Scientist: The target is UPF0235 protein DRJ52_04090 from a Thermoprotei archaeon, possibly just one domain of it: MANYLIEDRDGVFLKVMVKSRAKANRIVGVEGDYLVVEIAAPPTAGRANTELLKFLRKELGVSQIAIIRGMRSRDKILFLRDADPAKVREAIEKILGESS

Our starting nanobody, numbered sequentially along the chain, is: QVQLVESGGGSVQAGGSLRLSCAASGSVSRIFTVGWFRQAPGKEREGVAALMKRFGDTYYANSVKGRFTVSLDNAKNTVYLQMNSLKPEDTALYYCAADVKRRRINLDPSKYDYWGQGTQVTVSA

Where is the site?

Colleague: It spans the target's strand residues Ile6, Glu7, Phe13, Ile67, Ile68, Arg69, Ile77 and Phe79, plus loop residues Asp8, Arg9 and Asp10. All structures and binding outcomes here are computed, not measured. The starting nanobody has no reliable pose.

Scientist: Are valine 100 to tyrosine and arginine 103 to isoleucine, both in CDR3, predicted to strengthen or weaken binding?

Colleague: To strengthen it greatly. A pose emerges, with Tyr100 grazing the target's Asp10 and Ile103 grazing its Ile68 and Arg81. Such light contacts hardly explain the gain, and neither edit can be credited alone. This mutant becomes the parent for further edits.

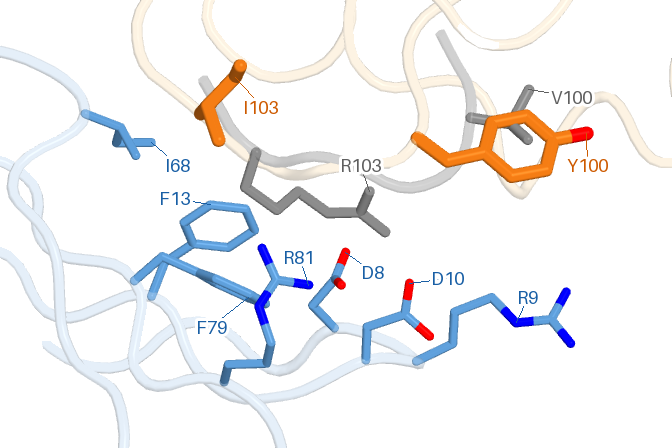
Valine 100 to tyrosine and arginine 103 to isoleucine near Asp10, Ile68 and Arg81, with old side chains gray, new ones orange and target residues blue. Here and below, any dashes link polar atoms that lie close in one sampled model; only those that persist from model to model count as bonds in the text.

Scientist: Might lysine 101 to tyrosine, in CDR3, be expected to bind more poorly?

Colleague: Yes, poorer binding is expected. Either residue makes a backbone hydrogen bond to the target's Arg81. The binder's Arg54 gains a hydrogen bond to Glu7's backbone while its Phe55 loses one to Arg69, so the cost may be indirect.

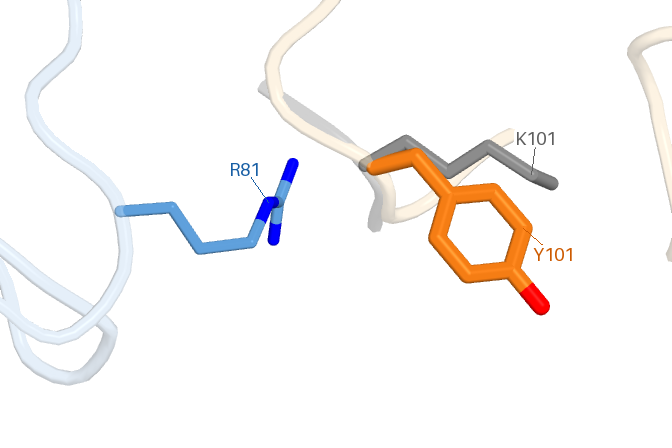
Lysine 101 to tyrosine beside the target's Arg81.

Scientist: Are arginine 54 to leucine in CDR2 and arginine 102 to tyrosine in CDR3 likely to make it stickier?

Colleague: No, likely far less sticky, with no dependable pose. In the parent, both arginines form salt bridges with the target's Asp8, and Arg102 also pairs with Asp10. Neutral replacements cannot do that, a plausible cause.

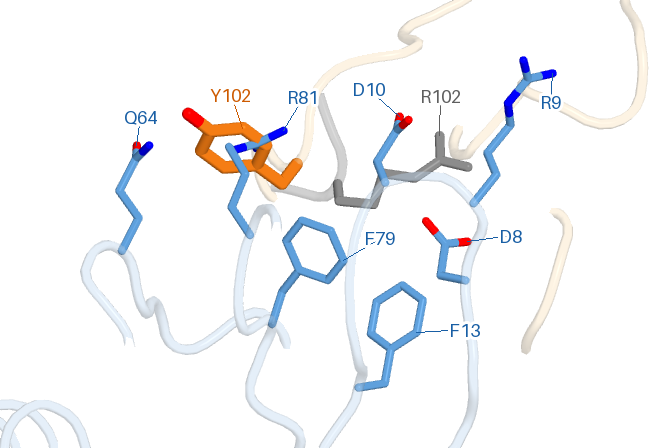
Arginine 102 to tyrosine, laid onto the parent's pose near Asp8, Asp10, Phe13 and Phe79.

Scientist: Does arginine 102 to proline alone improve predicted binding?

Colleague: No, it makes it worse. Proline still rests against the target's Phe13 and Phe79 but loses both salt bridges, suggesting that packing is not enough. The binder's Phe32, Phe55 and Lys101 also lose contacts, although Arg54 reaches Phe13.

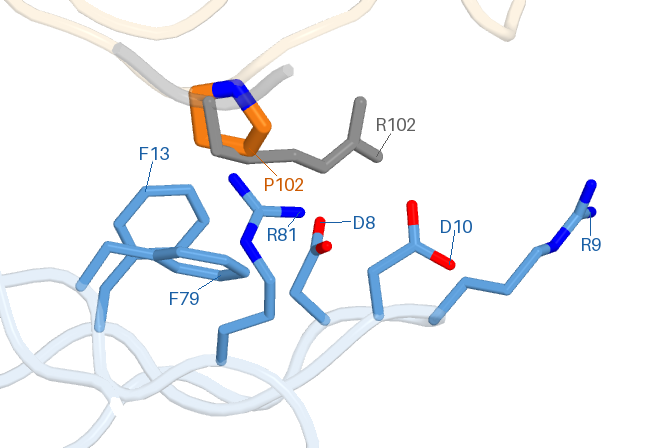
Arginine 102 to proline near the target's Asp8, Asp10, Phe13 and Phe79.

Scientist: Is phenylalanine 55 to isoleucine, in CDR2, predicted to strengthen or weaken binding?

Colleague: To weaken it sharply, leaving no convincing pose. The parent's ring lies against the target's Ile6, Phe13, Ile68 and Ile77. Isoleucine is also hydrophobic, but its smaller, branched shape probably fits that patch poorly.

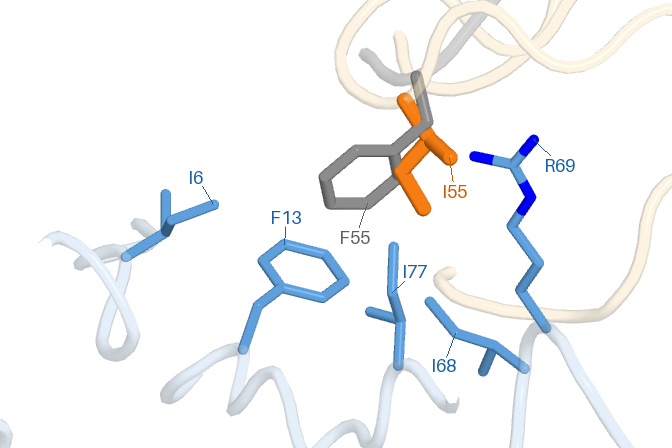
Phenylalanine 55 to isoleucine among the target's Ile6, Phe13, Ile68 and Ile77.

Scientist: Might phenylalanine 32 to isoleucine, in CDR1, bind more poorly?

Colleague: Yes, much poorer binding is expected, and the pose becomes uncertain. Phe32 presses on the target's Phe13 and Ile68, and isoleucine may lack the reach and flat face to cover both.

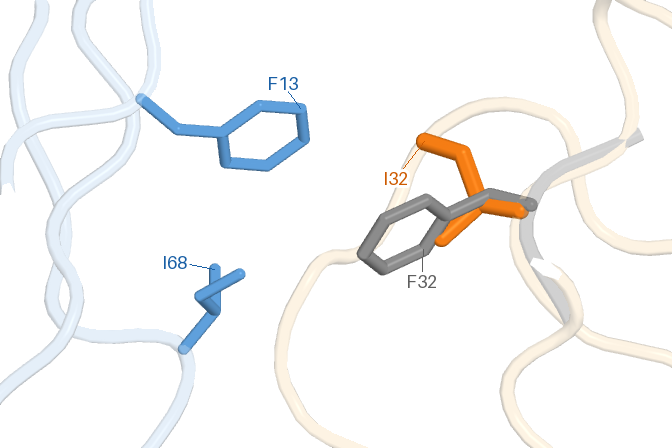
Phenylalanine 32 to isoleucine, laid onto the parent's pose beside Phe13 and Ile68.

Scientist: Is phenylalanine 32 to valine likely to make it stickier?

Colleague: No, likely far less sticky, again without a settled pose. Valine is shorter still, so it presumably cannot replace the ring against Phe13 and Ile68 either.

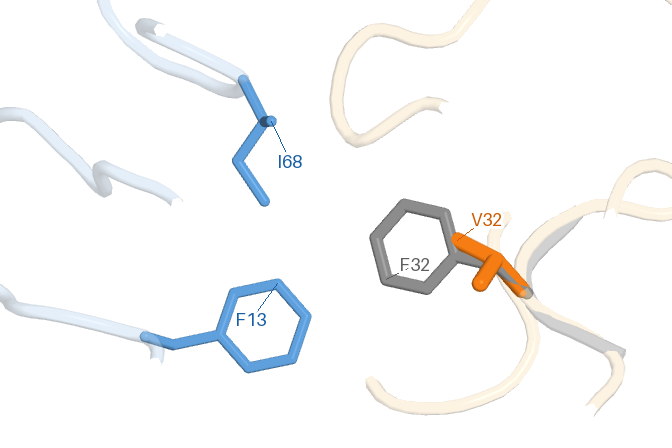
Phenylalanine 32 to valine, laid onto the parent's pose beside Phe13 and Ile68.

Scientist: Do phenylalanine 32 to tyrosine and arginine 54 to histidine improve predicted binding?

Colleague: No, they make it far worse, and no clear pose remains. Tyrosine brings a hydroxyl to a hydrophobic contact, while histidine, short and mostly neutral, is a poor partner for the target's Asp8. Either could be responsible.

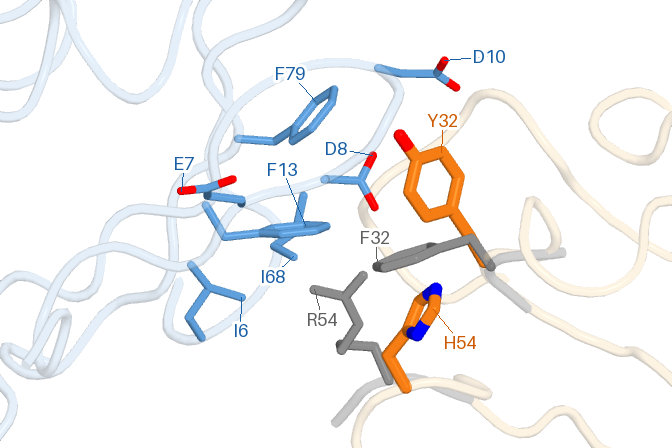
Phenylalanine 32 to tyrosine and arginine 54 to histidine, laid onto the parent's pose near Asp8, Phe13 and Ile68.

Scientist: Are arginine 30 to glutamine in CDR1 and arginine 102 to glutamate predicted to strengthen or weaken binding?

Colleague: To weaken it greatly, with no trustworthy pose. Arg30 lies against the target's Arg9, so glutamine could ease a repulsion, but glutamate would face the negative Asp8 and Asp10. I suspect the charge reversal, though the edits aren't separated.

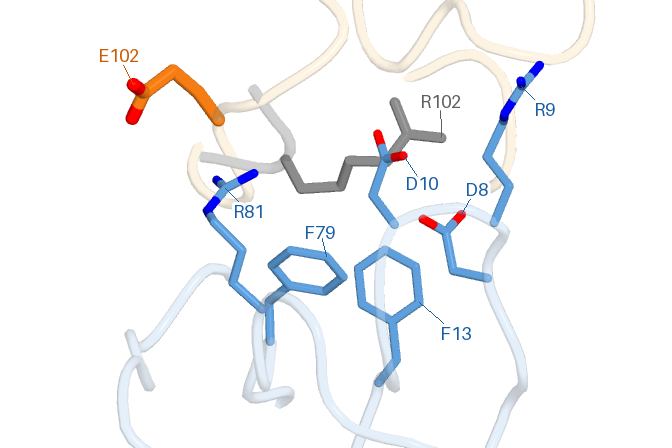
Arginine 102 to glutamate, laid onto the parent's pose near Asp8, Arg9 and Asp10.

Scientist: Might arginine 102 to valine bind more poorly?

Colleague: Yes, poorer binding is expected. Valine touches the target's Phe13, Ile68 and Phe79, and its backbone hydrogen-bonds to Arg81. That apparently cannot repay the missing salt bridges and the contacts lost by the binder's Phe55 and Lys101.

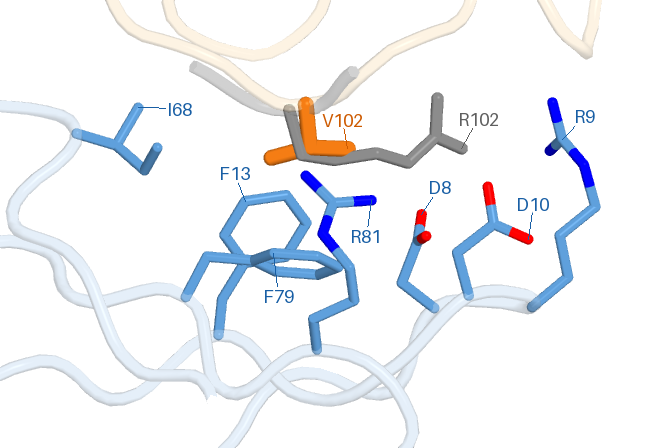
Arginine 102 to valine near the target's Asp8, Asp10, Phe13, Ile68 and Phe79.

Scientist: Is threonine 33 to leucine, in CDR1, likely to make it stickier?

Colleague: Yes, likely stickier. Neither residue touches the target steadily. The binder's Arg54 gains packing on Phe13 and a hydrogen bond to Glu7's backbone, while Lys101 loses its bond to Arg81. Leucine may act indirectly by settling the loops. This mutant is the new parent.

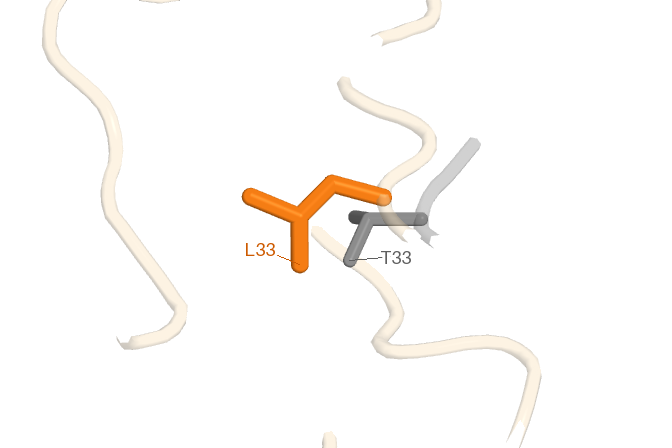
Threonine 33 to leucine, with no target residue close enough to draw.

Scientist: Does arginine 104 to proline, in CDR3, improve predicted binding?

Colleague: Yes. Proline keeps the contact with the target's Ile68 and gives up Met71, while the binder's Ser29 gains a hydrogen bond to Arg9. Proline restricts the backbone, so it may steady the loop. This edit is carried forward too.

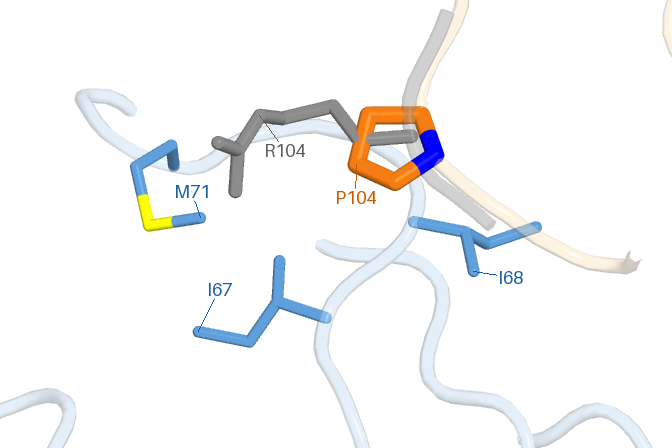
Arginine 104 to proline near the target's Ile67, Ile68 and Met71.

Scientist: Are phenylalanine 55 to tyrosine and arginine 102 to glycine predicted to strengthen or weaken binding?

Colleague: To weaken it severely, with no reliable pose. Tyrosine adds a polar group at the hydrophobic patch, and glycine removes the side chain that pairs with the target's Asp8 and Asp10. Their effects can't be told apart.

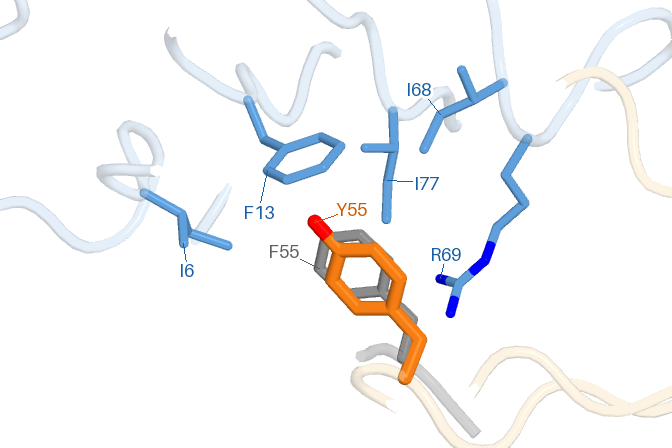
Phenylalanine 55 to tyrosine, laid onto the parent's pose among Ile6, Phe13, Ile68 and Ile77.

Scientist: Might phenylalanine 55 to tryptophan bind more poorly?

Colleague: Yes, much poorer binding is expected. Tryptophan keeps the target's Phe13, Ile68 and Ile77 but trades Ile6 for Arg69, and the binder's Ser29 loses its hydrogen bond. The larger ring probably sits differently, so shape seems to matter as well as aromaticity.

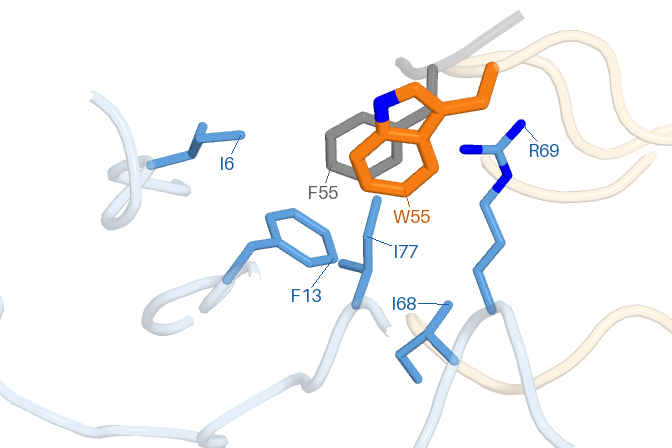
Phenylalanine 55 to tryptophan among the target's Ile6, Phe13, Ile68, Arg69 and Ile77.

Scientist: Is arginine 102 to phenylalanine likely to make it stickier?

Colleague: No, likely far less sticky. The ring meets the target's Phe13, Phe79 and Asp8, but both salt bridges vanish. Covering a carboxylate without a countercharge is probably costly.

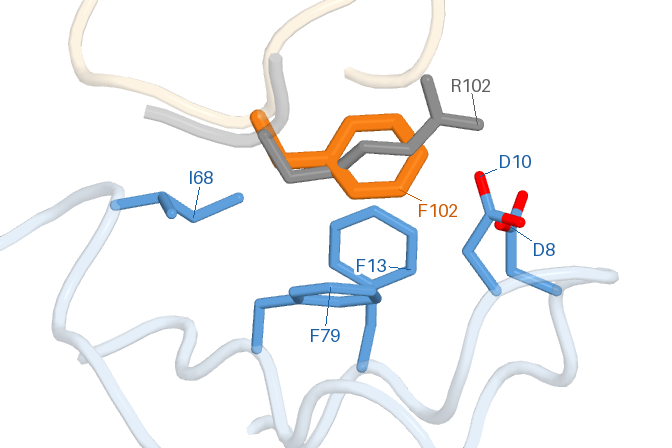
Arginine 102 to phenylalanine near the target's Asp8, Asp10, Phe13 and Phe79.

Scientist: Does phenylalanine 55 to asparagine improve predicted binding?

Colleague: No, it makes it far worse, and the pose is no longer dependable. A small polar amide presumably cannot replace the ring against the target's Ile6, Phe13, Ile68 and Ile77.

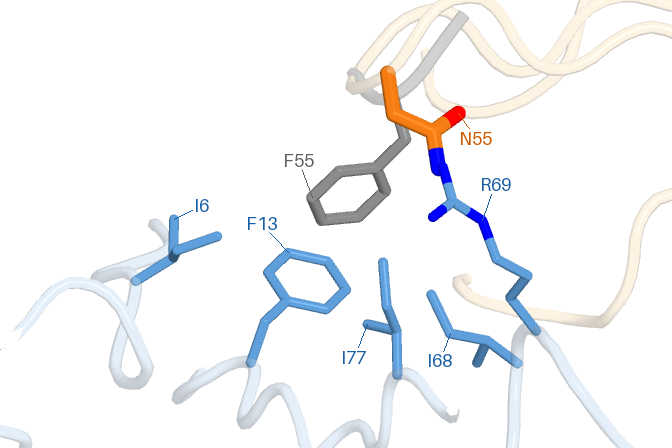
Phenylalanine 55 to asparagine, laid onto the parent's pose among Ile6, Phe13, Ile68 and Ile77.

Scientist: Which design is best overall?

Colleague: The one with Leu33, Tyr100, Ile103 and Pro104. It has a confidently modelled interface and is predicted to bind far better than the start: QVQLVESGGGSVQAGGSLRLSCAASGSVSRIFLVGWFRQAPGKEREGVAALMKRFGDTYYANSVKGRFTVSLDNAKNTVYLQMNSLKPEDTALYYCAADYKRIPINLDPSKYDYWGQGTQVTVSA

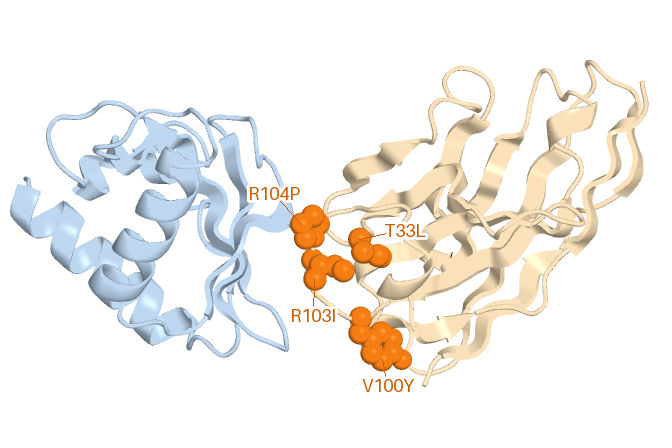
The final complex, with the target pale blue, the binder pale orange and the changed side chains as orange spheres.

Scientist: So what does this target want?

Colleague: The predictions favor phenylalanines at binder positions 32 and 55, covering the hydrophobic surface around the target's Phe13 and Ile68. They favor arginine at 102, which pairs with Asp8 and Asp10 while packing on Phe13 and Phe79. The binder's Arg54 also pairs with Asp8, Asp57 with Arg69, and Ser29 hydrogen-bonds to Arg9, though none is tested alone.

The predicted gains come from around that core: Leu33, Pro104, and Tyr100 with Ile103. Avoid smaller aliphatic residues at 32, smaller, bulkier or polar ones at 55, tyrosine at 101, and giving up the positive charge at 102.